The starting design is a 76-residue minibinder that sits against the ribosomal protein S18 acetylase RimI from Daejeonella. All structures and outcomes described here are computed predictions, and none comes from an assay.

Target sequence: MSESNQIAVHIRESRPEDCEEVVALLQQLWPDRELNQTALKEAFLRSFKLEGHIIRVAVQGNRLVGLCSISIRNNLKAEGNLANIDELVVDESMRSQRIGKQLLDDAEEIVKMHGCQVLGLESSFHRVDAHRFYEENGYWKQGYYILRDLD

Starting design: SLLAEVLDLAEEQAASDPYFTRKRIEPDTVRLVFPAGGEAHTVVLANADEEDTSEDYIELLRRVRDLIRQAARERQ

This is the structural model for those sequences.
């Protein structure tokens, strides 16, 4: 029936030229949120000037089909570099093709090259399928991420 | 075929380049991890019959071939 078993993906560092496609992918991650596109583009472009900010993109053919953004920071409890996945999104049309796992495996290799022993992330309580995805890949829940709006 | 050429290049490079990893992750899927052009690349290639292969897949294979050749040049 389906011959969509042809999976060929190239995961690489993002480039400034990817900006429009990156914004489009991120809009899929937050479908109920009205994004400030100017601020998002500026934040994306700024990441290339900051140490410890890595954006990996999955490419199939001539288009971006996924993104994993990673931050690495010095952390006293980790006694060194601590890595976090800030965003992980796969284009809706491609989500049955295991690109999310390939992006996650790639991110784990990247952070190991930076001397990290732990890779974490924050996920909201309503994302049950995301939680299952990470648990199936060896992640465990450590605690709560607690916020305060600053006025 | 182009896929066979890419897989042969990858196998040859993995045998001689300690920074080039080739790993079969499914019966018909290979994962390549290597530096080229100063950055890390991950490539996943799965079951492609060239008779049914899309132009996008062929274009990706051409890019991968070029990247593997670049990695080989950088290791010399």
């Amino acid at each position: 029936m389906s011959e969509s078993n042809q999976i060929a993906v190239h995961i690489r560092e993002s480039r400034p030229e990817d900006c429009e496609e990156v914004v489009a992918l991120l809009q899929q991650l937050w479908p109920d949120r009205e994004l400030n596109q100017t601020a998002l583009k500026e934040a994306f472009l700024r990441s290339f000037k900051l140490e410890g900010h890595i954006i990996r993109v999955a490419v199939q053919g001539n288009r971006l089909v996924g993104l994993c953004s990673i931050s690495i920071r010095n952390n006293l409890k980790a006694e060194g570099n601590l890595a976090n996945i800030d965003e992980l999104v796969v284009d809706e049309s491609m989500r049955s093709q295991r690109i999310g796992k390939q992006l996650l495996d790639d991110a784990e290799e990247i952070v190991k090259m930076h001397g990290c022993q732990v890779l974490g992330l924050e996920s909201s309580f309503h994302r049950v399928d995301a939680h299952r995805f990470y648990e199936e890949n060896g992640y465990w829940k450590q605690g709560y991420y607690i916020l305060r709006d600053l006025d | 075929s182009l896929l066979a050429e890419v897989l042969d290049l990858a196998e040859e490079q993995a045998a001689s380049d300690p920074y080039f990893t080739r790993k079969r992750i499914e019966p018909d899927t290979v994962r390549l991890v290597f530096p080229a052009g100063g950055e890390a690349h991950t490539v996943v290639l799965a079951n492609a019959d060239e008779e049914d292969t899309s132009e996008d897949y062929i274009e990706l294979l051409r890019r991968v071939r070029d990247l593997i050749r670049q990695a080989a040049r950088e290791r010399q």

The binder lays its third strand along a target strand, with binder T42, V44 and A46 making backbone hydrogen bonds to target I11, V9 and I7. Around this pairing, binder H41 meets target H10, and binder E26, R31 and E39 form salt bridges with target R98, E109 and R15. The binder's second helix covers target A8 to H10 and reaches the target loop at G61 and N62. Each candidate is compared with its parent, the best design up to that point.

## Candidate 1: D52P

Problem: Assess whether the D52P variant is likely to gain or lose affinity for the target.

Solution: It is predicted to gain affinity, and it becomes the parent. D52, in a binder loop, has no lasting contact with the target, and proline only grazes target Q6. Binder Y57 gains packing against target Q6 and I7, while binder E26 loses its salt bridge and V44 its packing on target V9. Proline restricts the backbone, so it may shape the loop in a way that seats the following helix better.

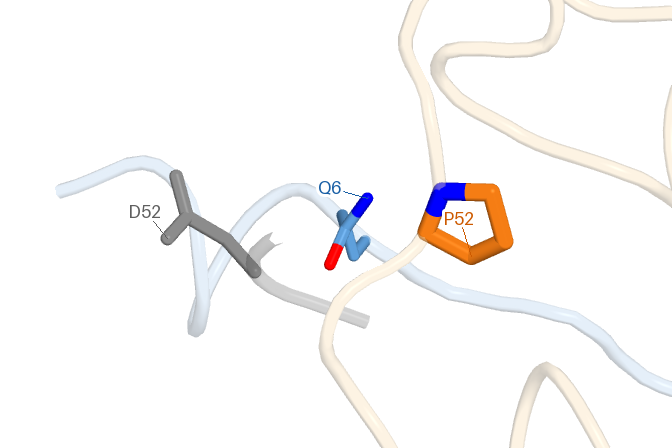
D52P near target Q6, with the old binder laid onto the new pose, the old side chain in gray, the new one in orange and target residues in blue. These views use one predicted model apiece and draw its polar contacts as dashes; only those that persist from model to model count as bonds in the text.

## Candidate 2: E39R

Problem: Is E39R a gain-of-affinity mutation?

Solution: No, it reduces predicted affinity, so E39 stays. This third-strand glutamate rests against target E13 despite their like charges, and hydrogen-bonds to its backbone. Arginine makes a salt bridge with E13 but gives up that backbone bond, which may be worth more than the charge pairing.

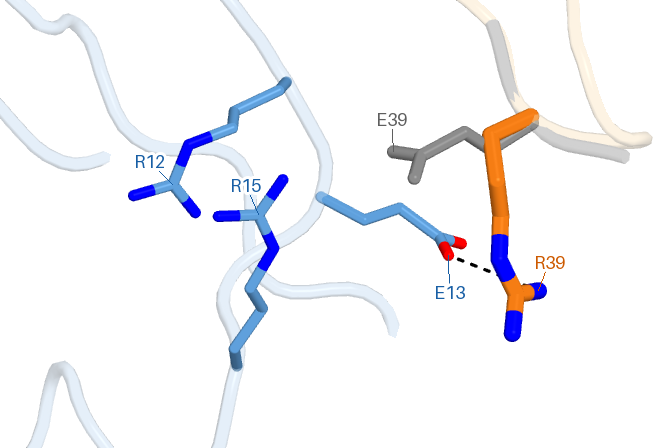
E39R beside target R12, E13 and R15.

## Candidate 3: H41Y

Problem: Would H41Y be a gain or a loss for binding to the target?

Solution: A large predicted loss, and the parent stands. On the binder's third strand, H41 both packs against and hydrogen-bonds to target H10. With tyrosine, the binder cannot be placed reliably, so there are no new contacts to interpret. The larger ring may be unable to reproduce histidine's fit and bonding geometry.

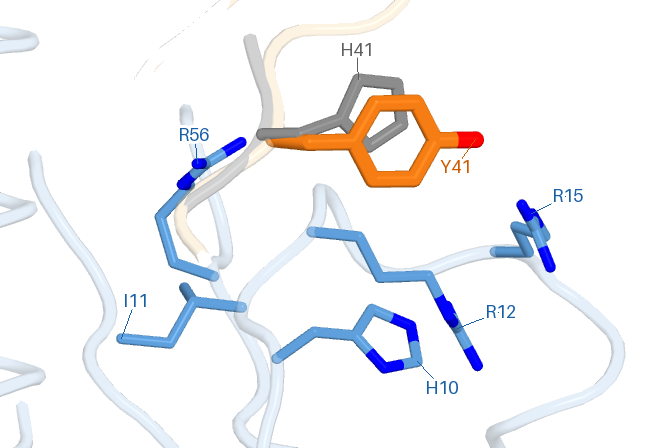
H41Y with target H10, I11, R12, R15 and R56.

## Candidate 4: T42V

Problem: Would T42V hurt the binder's grip on the target?

Solution: Yes, it is expected to weaken binding greatly, and T42 is kept. This strand residue pairs with and packs against target I11, and it hydrogen-bonds to target D106. The valine variant finds no dependable pose. Valine has nearly the same shape, with a methyl in place of the hydroxyl, which points to the bond with D106 as the important loss.

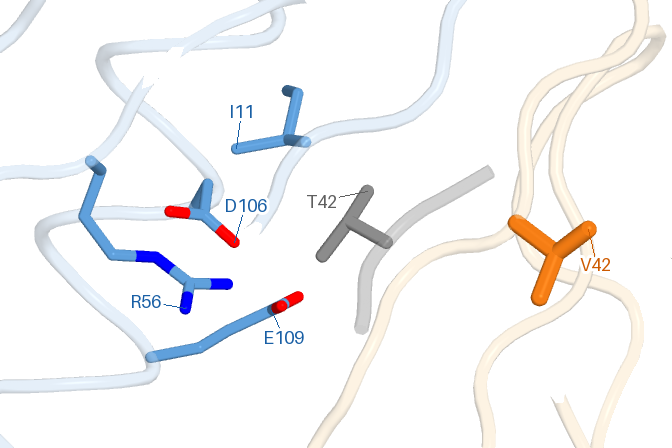
T42V laid onto the earlier design's pose, near target I11, R56, D106 and E109.

## Candidate 5: R63L and L67F

Problem: Predict the direction in which R63L and L67F together shift affinity.

Solution: Neither direction; computed affinity is about the same, and the pair is not carried forward. In the parent's second helix, R63 hydrogen-bonds to target N62 and the backbone of target G61, while L67 brushes target H10. Neither replacement keeps a consistent contact, which suggests that these interactions add little.

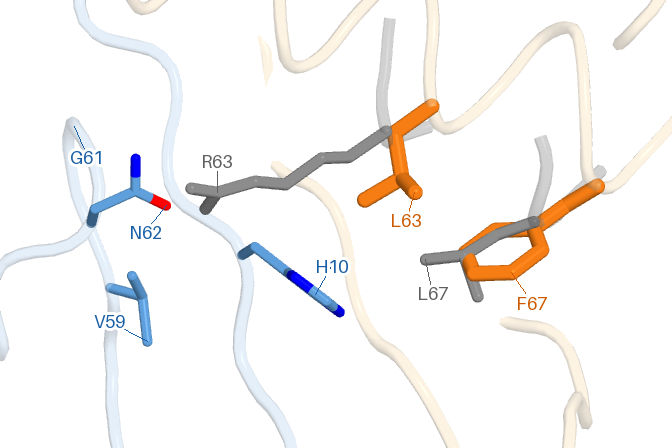
R63L and L67F with target H10, V59, G61 and N62.

## Candidate 6: A40V and A48I

Problem: A quick check on A40V with A48I: gain, loss, or wash?

Solution: A predicted gain, and both mutations enter the parent. On the third strand, V40 retains alanine's backbone hydrogen bond to target R56 and adds packing against I110 and M113 on a target helix. Binder loop position 48 has no regular target contact before or after. The added hydrophobic packing is the likelier cause, although neither mutation is tested alone.

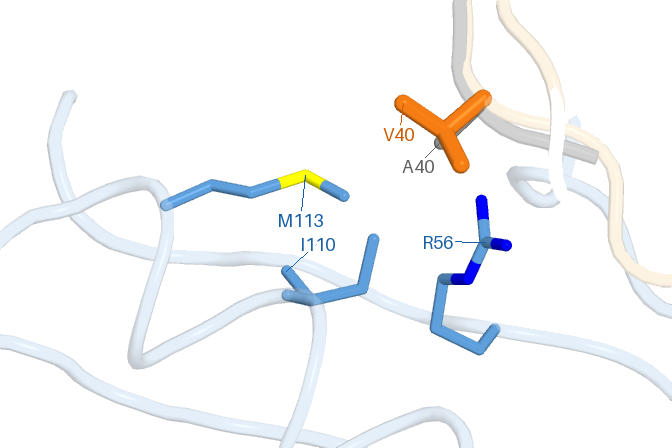
A40V with target R56, I110 and M113.

## Candidate 7: R63K

Problem: Assess whether the R63K variant is likely to gain or lose affinity.

Solution: Likely neither; modelled affinity holds, and the parent is unchanged. In this parent, R63 only skims target H10, V59, G61 and N62. Lysine keeps the positive charge and a faint touch on H10, so there seems to be little at stake in the exchange.

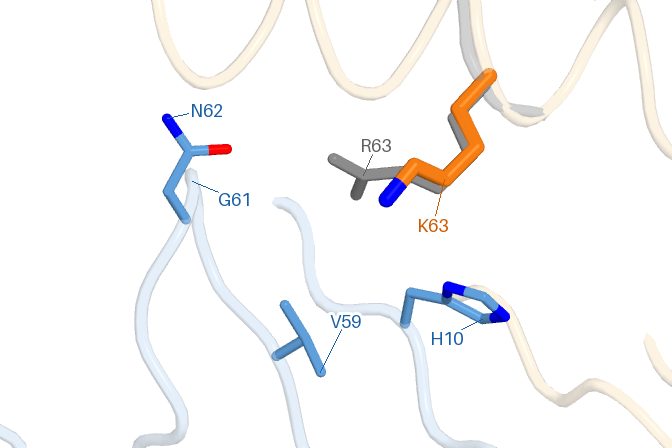
R63K near target H10, V59, G61 and N62.

## Candidate 8: T42V

Problem: With V40 and I48 now in the binder, is T42V a gain-of-affinity mutation?

Solution: No, predicted affinity falls sharply, and T42 stays. Threonine still engages target I11 and D106 in the parent, and valine again leaves the binder without a trustworthy placement. The extra packing nearby apparently cannot make up for a missing hydroxyl opposite the target's aspartate.

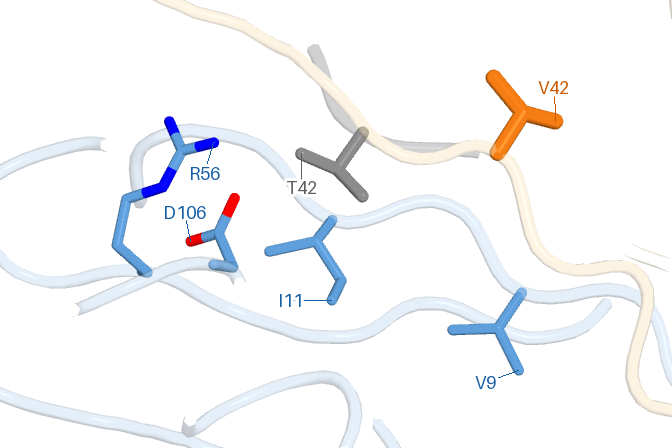
T42V laid onto the earlier design's pose, with target V9, I11, R56 and D106.

## Candidate 9: H41L

Problem: Would H41L be a gain or a loss for binding?

Solution: A predicted loss, so H41 remains. Leucine still lies against target H10 but cannot hydrogen-bond to it. New contacts from binder R31 to target D105, and from the backbone of binder E51 to target Q6, do not compensate. Taken with the tyrosine result, this suggests that the site needs histidine's particular combination of size and polarity.

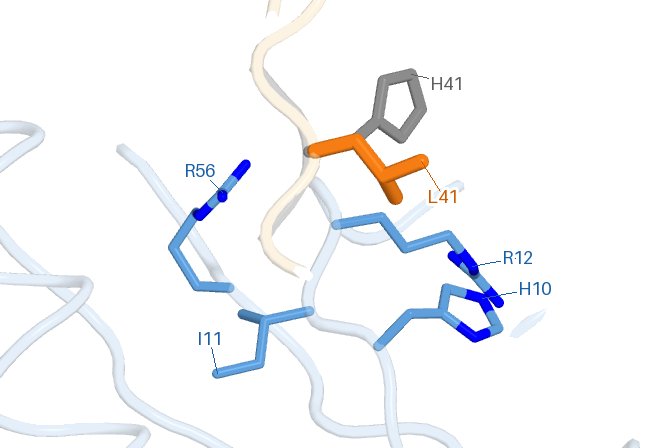
H41L beside target H10, I11, R12 and R56.

## Candidate 10: V40T and Y57W

Problem: Would V40T with Y57W hurt the binder's grip?

Solution: Yes, modelled binding weakens, and both are set aside. T40 keeps valine's contacts but brings a hydroxyl to the nonpolar target residues I110 and M113. In the second helix, W57 holds on to target Q6 and A8 but loses I7, and binder L60 no longer packs against target H10. Either the added polarity or the bulkier ring could be responsible.

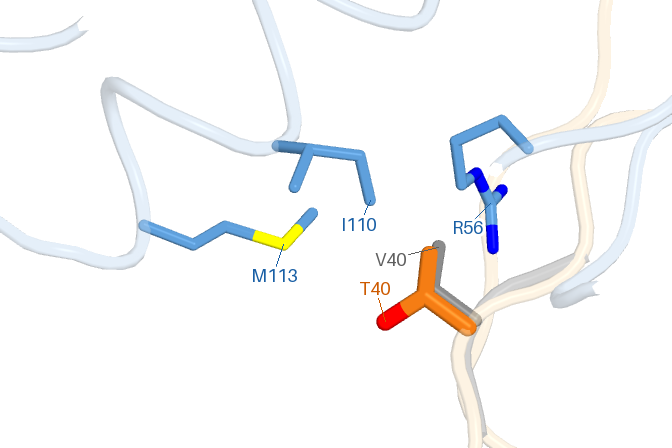
V40T with target R56, I110 and M113.

## Candidate 11: N47S

Problem: Predict the direction in which N47S shifts affinity.

Solution: Neither direction; affinity is predicted to stay about level, and N47 is retained. This binder loop residue lightly touches target S4 through I7. Serine hydrogen-bonds to the backbone of target N5 and rests on target Q6, while binder E51 and T53 gain hydrogen bonds to Q6. The contacts do not explain why no benefit follows.

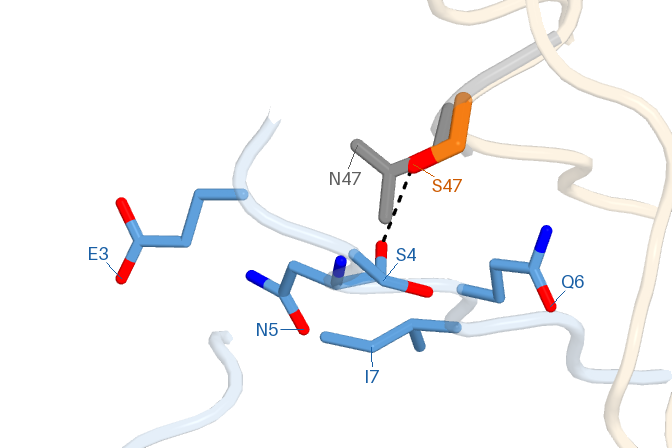
N47S alongside target E3, S4, N5, Q6 and I7.

## Candidate 12: R63V

Problem: A quick check on R63V: gain, loss, or wash?

Solution: A predicted wash, so the parent stands. Of arginine's glancing contacts, valine keeps only the one with target H10. Neither length nor positive charge appears necessary at this helix position.

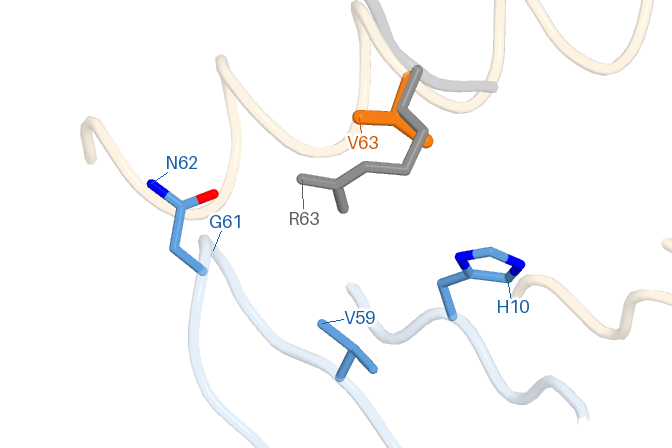
R63V near target H10, V59, G61 and N62.

## Candidate 13: V40K and V44H

Problem: Assess whether V40K with V44H is likely to gain or lose affinity.

Solution: The pair is expected to lose affinity, and both strand valines stay. K40 forms salt bridges with target D106 and E109, but it loses packing on target M113 and brings a positive charge close to target R56. H44 keeps valine's backbone pairing with target V9 and its packing on Q102, and binder N47 gains contact with target N5. Repulsion and lost hydrophobic contact may outweigh the salt bridges, though a cost from H44 cannot be excluded.

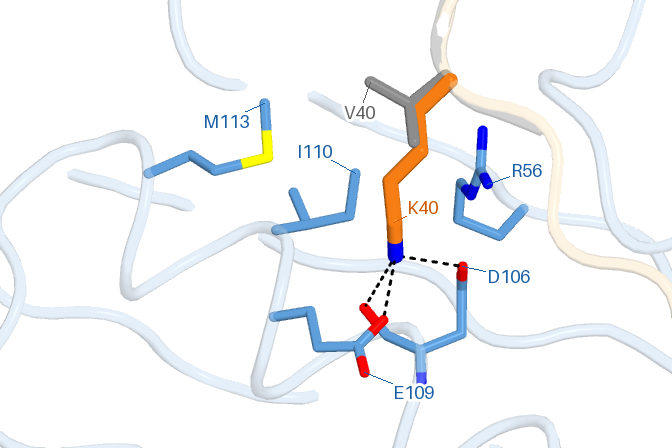
V40K among target R56, D106, E109, I110 and M113.

## Candidate 14: L45Y

Problem: Is L45Y a gain-of-affinity mutation?

Solution: No, it lowers computed affinity, and L45 is kept. This third-strand leucine only just reaches target I7 and A8. Tyrosine packs more fully against A8, and the backbone of binder E51 gains a hydrogen bond to target Q6. These contacts leave the loss unexplained.

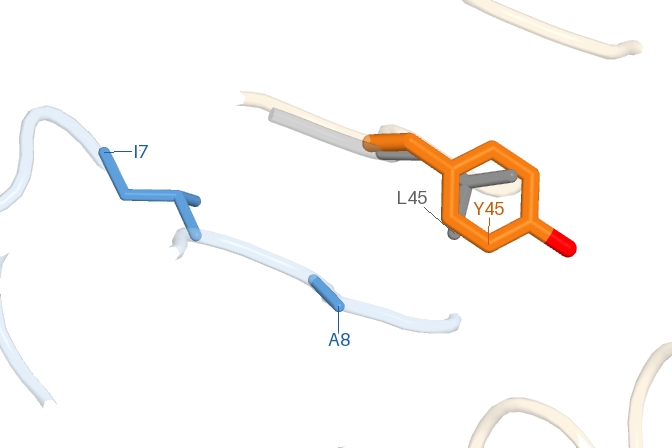
L45Y next to target I7 and A8.

## Candidate 15: L60T

Problem: Would L60T be a gain or a loss for binding?

Solution: A predicted gain, and T60 joins the parent. From the second helix, leucine lies across target A8, V9 and H10. Threonine keeps the packing on A8 and hydrogen-bonds to the backbones of target A8 and G61. Binder L45, T53 and D56 also gain contacts with target A8, Q6 and Q60, respectively. The smaller, beta-branched side chain may let the helix settle more snugly.

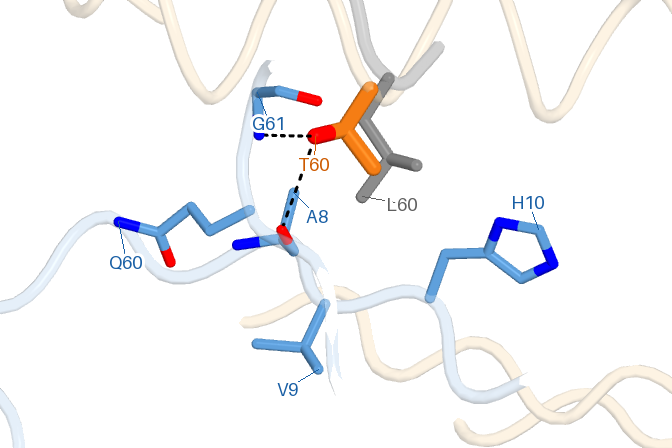
L60T with target A8, V9, H10, Q60 and G61.

## Candidate 16: T60I

Problem: Would T60I hurt the binder's grip?

Solution: No, predicted binding holds about steady, and the parent keeps T60. Isoleucine gives up threonine's hydrogen bonds and packs against target A8, Q60 and G61. Binder N47 and E59 gain packing on target Q6 and N62, while binder D56 and L67 lose theirs on target Q60 and H10. The hydroxyl thus seems replaceable here. Threonine and isoleucine both branch at the beta carbon, unlike leucine, so shape may be what matters.

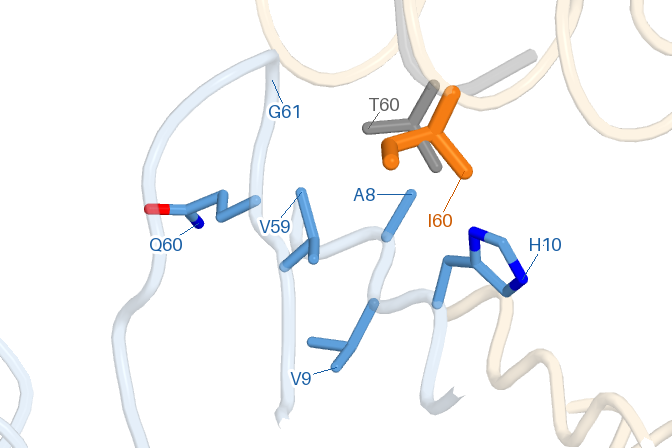
T60I with target A8 to H10 and V59 to G61.

## Candidate 17: R63T

Problem: Predict the direction in which R63T shifts affinity.

Solution: Neither direction; modelled affinity is roughly unchanged, and R63 stays. In this parent, arginine leans on target H10 and hydrogen-bonds to target G61 and N62, whereas threonine merely brushes H10. Those bonds may only just repay the cost of ordering a long side chain and drawing it out of water.

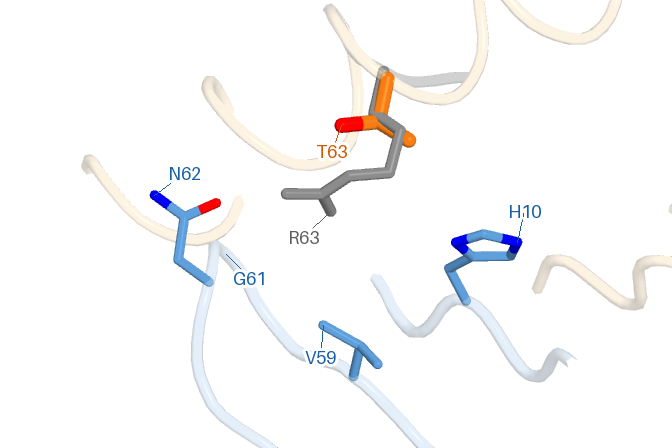
R63T near target H10, V59, G61 and N62.

## The best design and what the target favors

Candidate 15 is the best overall. It carries A40V, A48I, D52P and L60T, and it is predicted to bind far better than the starting design, with a confidently modelled interface.

Final design: SLLAEVLDLAEEQAASDPYFTRKRIEPDTVRLVFPAGGEVHTVVLANIDEEPTSEDYIETLRRVRDLIRQAARERQ

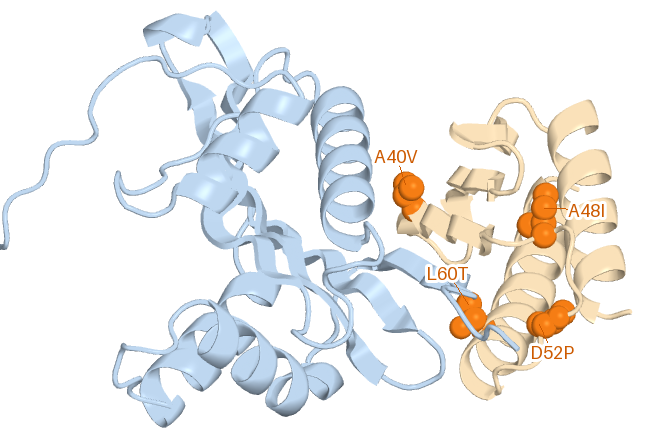
The whole final complex, with the target in pale blue, the binder in pale orange and the side chains that differ from the start as orange spheres.

The predictions favor a binder strand that pairs with target I7, V9 and I11, carrying histidine at position 41 against target H10 and threonine at 42 within reach of target D106. These are the most sensitive positions tested: tyrosine or leucine at 41 and valine at 42 are all best avoided. On the same strand, glutamate is preferred to arginine at 39, and leucine to tyrosine at 45. A small hydrophobic residue such as valine at 40 appears to suit target I110 and M113 better than a polar or charged one, though every mutation there comes paired with another.

Beyond the strand, the predictions favor proline at binder loop position 52 and a beta-branched threonine or isoleucine at helix position 60, facing target A8 and G61. Keeping binder Y57 over target Q6 to A8 is the cautious choice, since tryptophan appears only in a pair that fares worse. Binder position 63 tolerates charged, polar and nonpolar side chains alike, so it offers room for variation while H41 and T42 are held fixed.